User: The target is a DUF306 domain-containing protein from Echinimonadaceae: MRLKLFVLASMWFVWGCASTSQDITAESGKVPSVEQLVHHHYNLEMVDGVKLSDMLGQPLEAGKRPDIEFQEGLRLAGIAGCNRFMGQGTLERGALSMAPGPSTRMACIGELAKVEQLVFTVLNEGALIRIKDQQLILLHQDHTLVYQLADYVY

The starting binder is a nanobody, numbered sequentially: QVQLVESGGGLVQAGDSLTLSCAASGRTFSDYTMGWFRQHPGKEREFVASIRGSDSKTYYADSVKGRFTISRDDVKNMVYLQMNSLKPEDTAVYYCAALPSNVLLKYPEFYDYWGQGTQVTVSS

In silico complex, binder last:
């Protein structure tokens, strides 16, 4: 008997008190294909159930928001926390990883430095990846990163 | 089919050591992440430890870090949990689990295969 069915069913009926955090692990989405990822851009919205704006005390400007762009050949690019990064991605058995690659080296402090360290750890060590609606979810150890689809427009 | 069978549970005193074993069969597990979970009476399953197949890197719950050691022997298809300095709060049913992905992960809902569990009781 698979544990997944019972855990998912019980969590769907338990709605706790409102807070700044949410448990999204029980509502994980589908495993994406490379085709579904490439040519799309995602902004980081939540870290471990807490909205990034709440962690920082204010929203970031558009040009400074942590993000991931999935490029042709599953090359990844974006802002980890403060610094831009690039790397070759690999998607295998529902796990996304990124080979270490170039990044900028500006000073990064406070909550964004913690976010940056986590994003690099999650991508370099590998994470389960799920797509739910327009959200991209990365899971590694006890951490959850939630990105929101935000493709570029004119 | 993957089958996981735990053994080595029992009744011990606080401060004792105990080794749990998980015999895995049905396929090669060298690229699986293997984990140990436990369930206290009346509680949800909680994460104990995991070890990934690619490089045997490990991840531990804070409550057991420094006391418990997970290891694997992919030739024998075995996973072990060495439990030292046992405390009454370690009393639980211990489950072996397998995730067919190379990611260290604490969330039980992503593990596809589970054993039947083995009881560990630590008396004061």
């Amino acid at each position: 008997m698979r544990l997944k069915l019972f855990v998912l069913a019980s969590m769907w009926f338990v709605w706790g008190c409102a807070s700044t955090s949410q448990d999204i692990t029980a509502e994980s989405g589908k495993v994406p294909s490379v085709e579904q990822l490439v040519h799309h851009h995602y902004n980081l919205e939540m870290v471990d159930g807490v909205k990034l704006s709440d962690m920082l005390g204010q929203p970031l400007e558009a040009g400074k928001r942590p993000d991931i762009e999935f490029q042709e050949g599953l090359r990844l690019a974006g802002i980890a926390g403060c610094n831009r990064f690039m790397g070759q991605g690999t998607l295998e058995r529902g796990a996304l990883s990124m080979a270490p690659g170039p990044s900028t080296r500006m000073a990064c402090i406070g909550e964004l430095a913690k976010v940056e360290q986590l994003v690099f750890t999650v991508l370099n060590e590998g994470a389960l990846i799920r797509i739910k609606d327009q959200q991209l979810i990365l899971l590694h150890q006890d951490h959850t990163l939630v990105y929101q689809l935000a493709d570029y427009v004119y | 089919q993957v089958q996981l069978v735990e053994s080595g549970g029992g009744l011990v005193q606080a401060g004792d050591s105990l080794t749990l074993s998980c015999a895995a069969s049905g396929r090669t597990f060298s690229d699986y992440t293997m984990g140990w979970f436990r369930q206290h009476p009346g509680k949800e399953r909680e994460f104990v430890a995991s070890i990934r197949g690619s490089d045997s890197k490990t991840y531990y719950a804070d409550s057991v870090k420094g006391r418990f050691t997970i290891s694997r022997d992919d030739v024998k298809n075995m996973v072990y949990l060495q439990m030292n300095s046992l405390k009454p709060e370690d009393t639980a049913v211990y489950y072996c689990a397998a995730l067919p992905s190379n990611v260290l992960l604490k969330y039980p809902e992503f593990y596809d295969y589970w054993g039947q569990g083995t009881q560990v009781t630590v008396s004061s």

Reply: Every structure and effect on binding here is predicted, not measured.

User: The first trial edits binder leucine 105, which packs against target Leu139 and His140, to histidine. Tell me whether predicted binding gets better or worse.

Reply: Far worse, with no reliable pose. A polar ring probably suits this partly hydrophobic spot poorly. The starting sequence remains the working design.

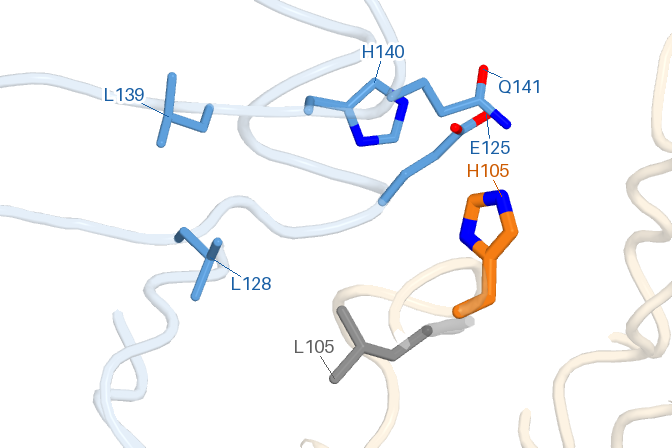
Leucine 105 (gray) to histidine (orange), with target Leu128, Leu139 and His140 in blue. In every panel, a dashed line is a polar contact in that particular model; the text counts only contacts that most of the models share.

User: Binder Tyr59 touches target Gln141 and hydrogen-bonds to Asp142, while binder Val103 lies against target Gly126, Ala127 and Leu128. True or false: editing tyrosine 59 to arginine and valine 103 to glutamate weakens predicted binding.

Reply: True, predicted binding becomes much weaker, and no dependable pose emerges. Burying glutamate's charge may be costly, but either edit could be responsible.

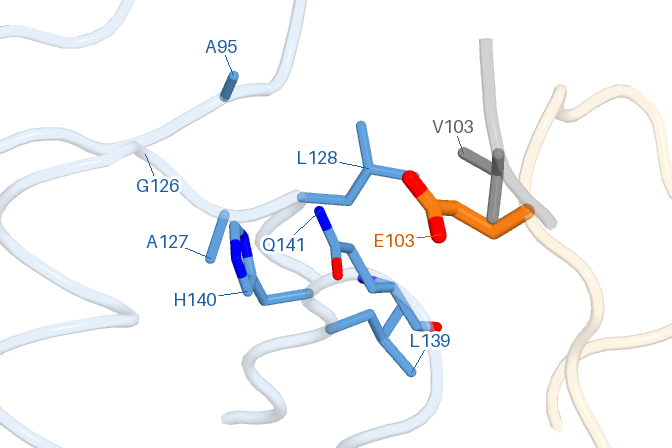
Valine 103 to glutamate, with target Gly126, Ala127 and Leu128.

User: Binder Pro100 hydrogen-bonds through its backbone to target Arg93. Is weaker binding expected from proline 100 to glutamine?

Reply: No, better binding is expected, so Gln100 joins the working design. It makes the same backbone bond, leaving the gain unexplained.

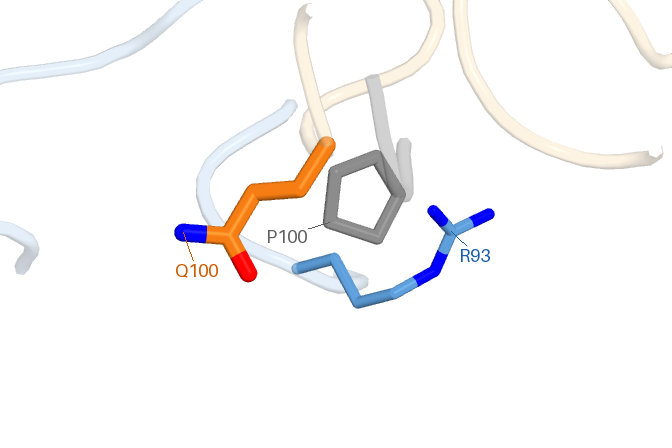
Proline 100 to glutamine, with target Arg93.

User: Binder Leu105 now rests on target Leu139, and binder Tyr113 has no lasting contact. Would leucine 105 to valine plus tyrosine 113 to lysine hurt modelled binding?

Reply: Yes, they are predicted to hurt badly, and the binder cannot be placed reliably. Valine may fit less well than leucine, though its effect isn't isolated.

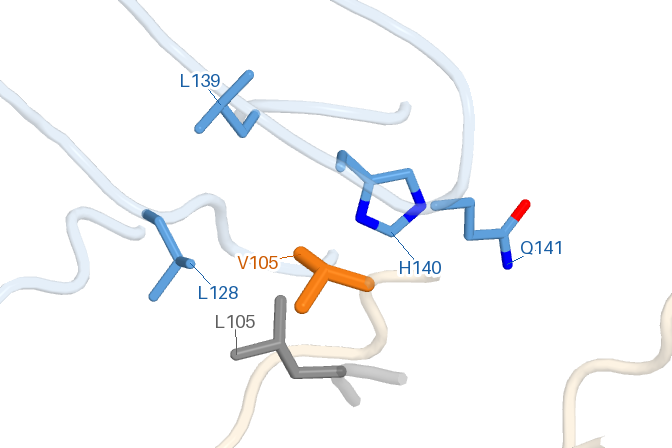
Leucine 105 to valine, with target Leu139 and His140.

User: Binder Leu104 shares a backbone hydrogen bond with target Gln141, while binder Asp112 lacks a regular partner. Do leucine 104 to glycine and aspartate 112 to leucine tend to improve or spoil computed binding?

Reply: They spoil predicted binding severely, leaving no trustworthy pose. Glycine might loosen the loop, or losing aspartate might alter its shape.

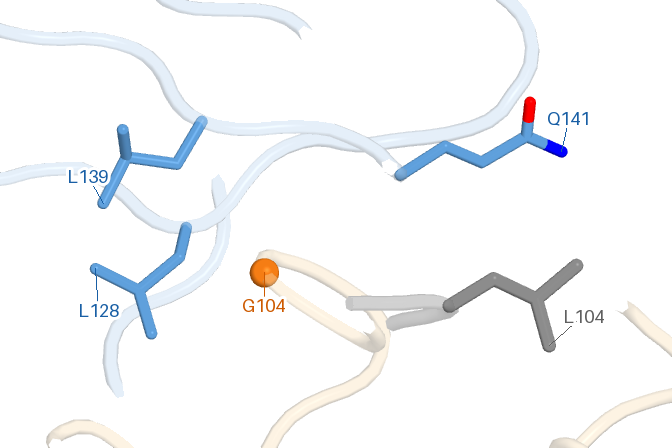
Leucine 104 to glycine, overlaid on the earlier pose, with target Leu139 and Gln141.

User: Binder Phe110 packs against target Ala26, Glu27, Leu128 and Leu139. Tell me whether phenylalanine 110 to glycine leaves modelled binding better or worse.

Reply: Much worse in the prediction, with the pose uncertain. Removing the ring probably uncovers the two target leucines.

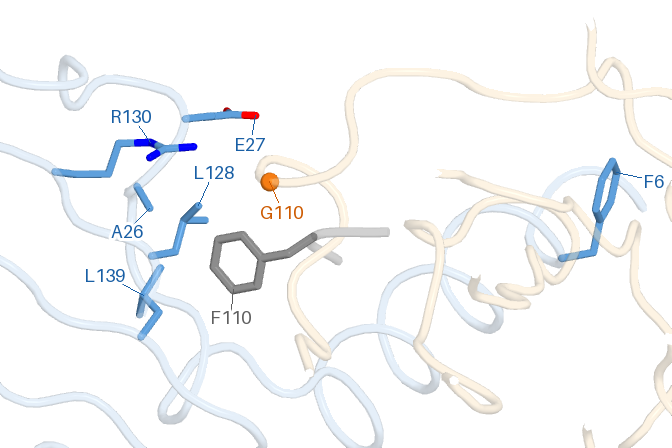
Phenylalanine 110 to glycine, with target Ala26, Glu27, Leu128 and Leu139.

User: Take that same phenylalanine 110 to tyrosine, along with binder glycine 53, which has no consistent contact, to tyrosine. True or false: computed binding weakens.

Reply: False, it is predicted to strengthen, and both edits enter the working design. Tyr110 covers target Ser28, Leu128 and Leu139, while Tyr53 grazes target Arg93. Binder Tyr107 gains a hydrogen bond to target Thr144, and binder Gln100 loses its backbone bond. Binder Glu109 also leaves the like-charged target Glu27. Keeping a ring while easing that repulsion may help, but neither edit earns sole credit.

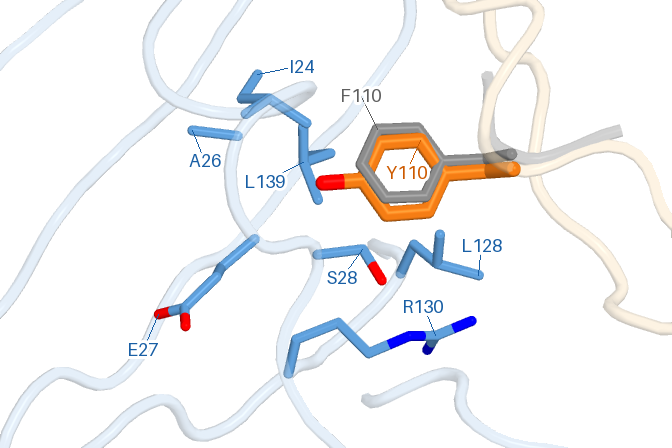
Phenylalanine 110 to tyrosine, with target Ser28, Leu128 and Leu139.

User: Binder Ser101 hydrogen-bonds to the backbone of target Arg93, and binder Val103 touches target Ala127 and Leu128. Is weaker binding expected from serine 101 to tryptophan with valine 103 to isoleucine?

Reply: Yes, far weaker binding is predicted, without a convincing pose. The serine hydroxyl is gone, and the added bulk may crowd a close fit.

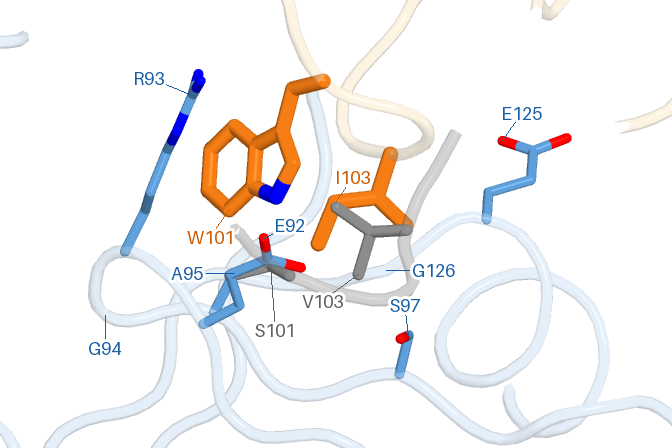
Serine 101 to tryptophan and valine 103 to isoleucine, with target Arg93, Ala95 and Gly126.

User: Binder Lys57 forms a salt bridge with target Glu125, while binder Glu109 now lacks a stable contact. Would lysine 57 to tryptophan and glutamate 109 to serine hurt?

Reply: Yes, they are predicted to hurt. Trp57 leans on target Glu125 and Ser109 hydrogen-bonds to target Glu27, while binder Asp31 loses its backbone bond to target Arg93. The new contacts may not repay the loss of that bond and the salt bridge.

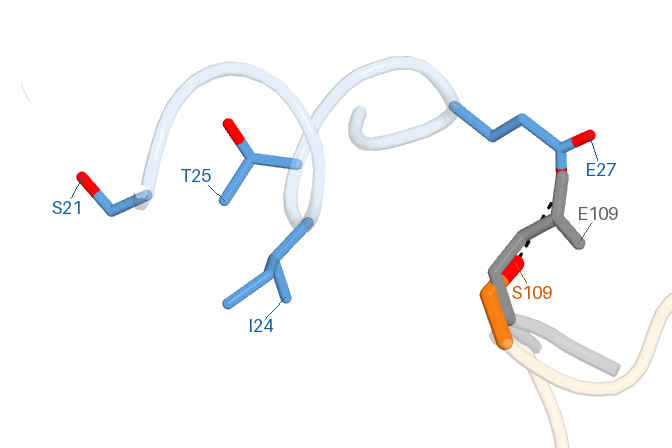
Glutamate 109 to serine, with target Thr25 and Glu27.

User: Binder Arg52 hydrogen-bonds to the backbone of target Glu125, and binder Leu104 has its backbone bond to target Gln141. Do arginine 52 to asparagine and leucine 104 to threonine improve or spoil predicted binding?

Reply: They seem to do neither, so the working design stands. In a shifted pose, Thr104 keeps the backbone bond and adds a side-chain bond to target Gln141. Asn52 loses touch with the target, and binder Tyr107 loses its bond to target Thr144. Gains and losses may cancel.

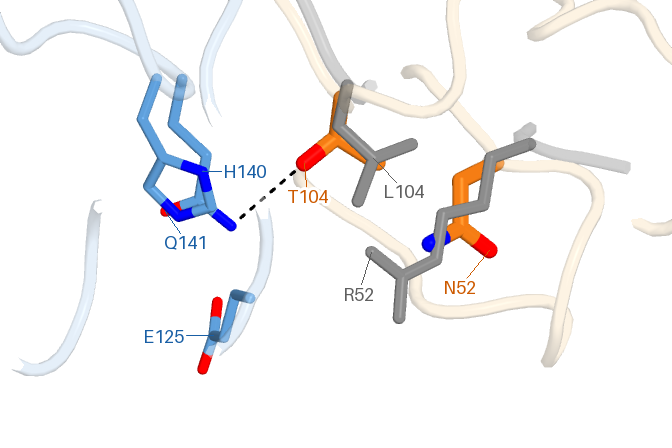
Arginine 52 to asparagine and leucine 104 to threonine, with target Glu125 and Gln141.

User: Binder Tyr110 sits on target Ser28, Leu128 and Leu139. Tell me whether tyrosine 110 to aspartate leaves predicted binding better or worse.

Reply: Far worse, as modelled. The binder shifts, and Asp110 forms a salt bridge with target Arg2 and a hydrogen bond to the backbone of target Ala26. Binder Tyr107 loses target Leu139 and Thr144. Polar contacts apparently cannot replace a ring over the leucines.

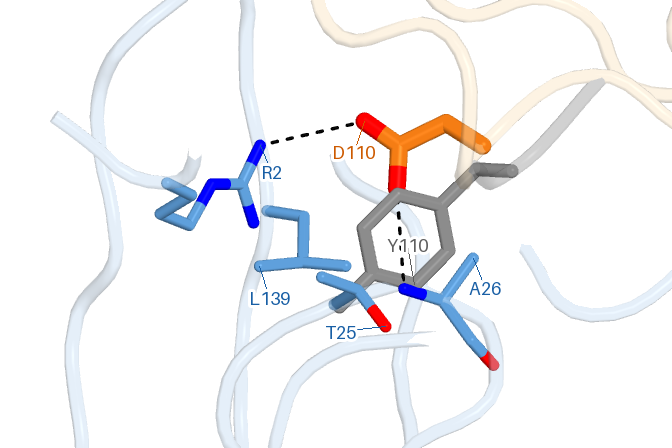
Tyrosine 110 to aspartate, with the old binder overlaid on the new pose, near target Arg2 and Ala26.

User: Binder Ser56 makes no persistent contact. True or false: serine 56 to glycine weakens modelled binding.

Reply: False, predicted binding barely shifts, and the edit isn't kept. Gly56 also stays off the target, which probably explains this, although binder Val103 slips off target Leu128.

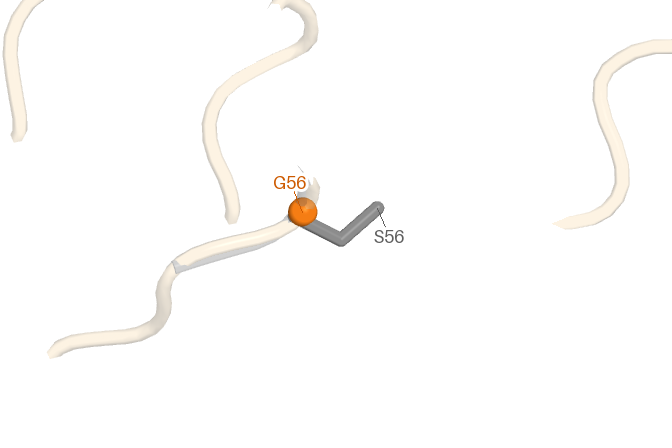
Serine 56 to glycine, with no target residue near enough to draw.

User: Binder Leu105 touches target Leu139, and binder Tyr110 covers target Ser28, Leu128 and Leu139. Is weaker binding expected from leucine 105 to tyrosine with tyrosine 110 to valine?

Reply: Yes, weaker binding is predicted. Tyr105 reaches target Leu128, Leu139 and His140, and Val110 meets target Ala26 and Leu128. However, the pose moves, and binder Tyr107 loses target Leu139 and Asp142. Relocating the ring may disturb its neighbors' fit.

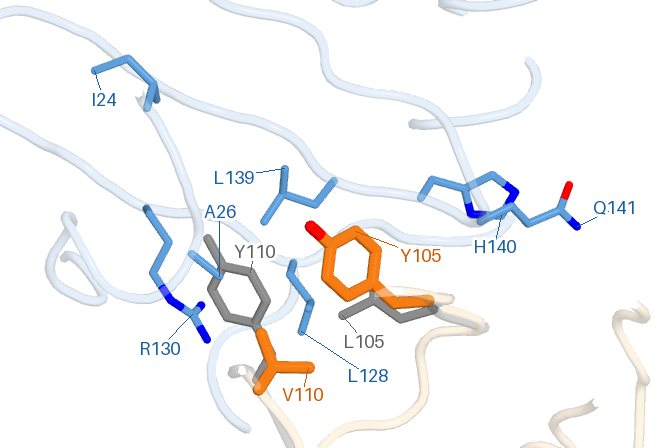
Leucine 105 to tyrosine and tyrosine 110 to valine, with target Ala26, Leu128 and Leu139.

User: Binder Tyr59 rests on target Gln141, and binder Leu105 on target Leu139. Would tyrosine 59 to methionine plus leucine 105 to valine hurt?

Reply: Yes, a large loss is predicted. Both positions keep those contacts, and Val105 adds target Leu128, but binder Lys57 loses its salt bridge and binder Lys106 stops packing against target Gln141. These changes hardly explain so large a drop. Both Val105 variants fare badly, which casts suspicion on valine without isolating it.

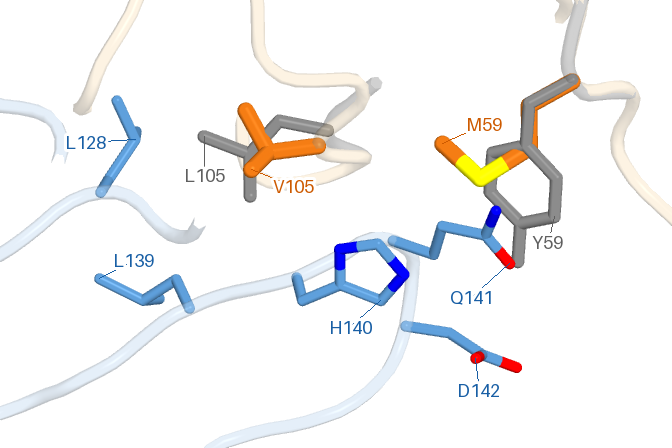
Tyrosine 59 to methionine and leucine 105 to valine, with the old binder overlaid on the new pose, near target Leu139 and Gln141.

User: Binder Tyr32 has no sustained contact, and binder Leu104 bonds backbone to backbone with target Gln141. Do tyrosine 32 to asparagine and leucine 104 to asparagine tend to improve or spoil computed binding?

Reply: They improve predicted binding, and both join the working design. Asn32 brushes target Arg93, Asn104 keeps the backbone bond, and in a shifted pose binder Leu105 meets target His140. Better seating may be the reason, and either edit could cause it.

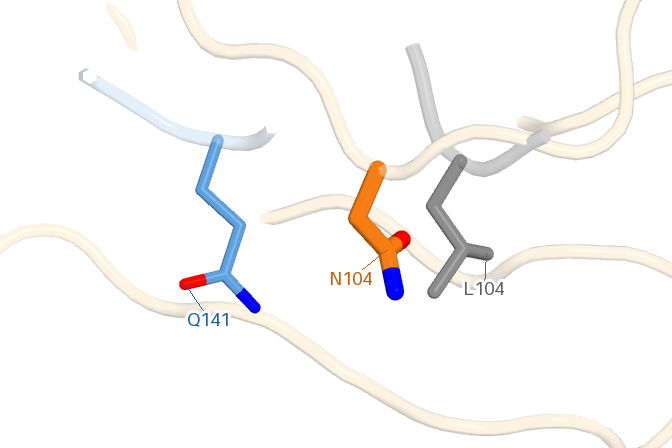
Leucine 104 to asparagine, with target Gln141.

User: Which design is best overall?

Reply: The one carrying Asn32, Tyr53, Gln100, Asn104 and Tyr110. It has a confidently modelled interface and is predicted to bind far better than the start: QVQLVESGGGLVQAGDSLTLSCAASGRTFSDNTMGWFRQHPGKEREFVASIRYSDSKTYYADSVKGRFTISRDDVKNMVYLQMNSLKPEDTAVYYCAALQSNVNLKYPEYYDYWGQGTQVTVSS

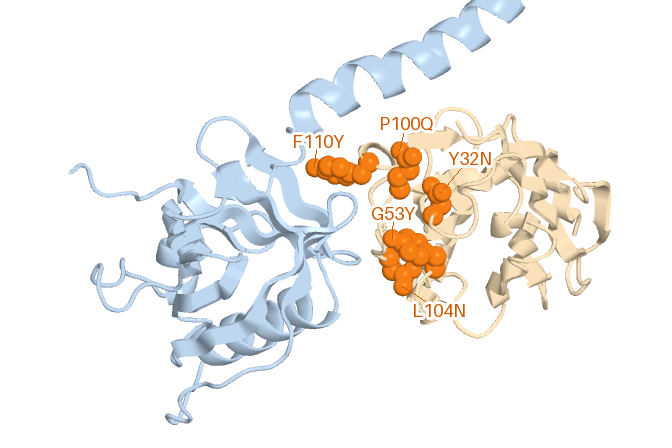
The final complex, with the target pale blue, the binder pale orange and the edited side chains as orange spheres.

User: What does this target want from a binder?

Reply: The predictions favor hydrophobic cover from the CDR3 loop over target Leu128 and Leu139, with leucine at binder position 105, tyrosine at 107 and an aromatic ring at 110. Binder positions 104 and 106 bond to target Gln141 through their backbones, which may be why 104 accepts asparagine or threonine.

Around that core, the favored design meets target Arg93 with binder Asp31, Tyr53 and Ser101, and target Glu125 with binder Arg52 and Lys57, though Arg52 may be replaceable. Binder Tyr59 lies against target Gln141 and Asp142, and glutamine is preferred to proline at binder position 100.

In the binder, the predictions disfavor histidine at 105 and glycine or aspartate at 110. Less certainly, because the edits come paired, they argue against extra bulk at 101 and 103, charge at 103, glycine at 104, valine or tyrosine at 105, and replacing Lys57 or Tyr59.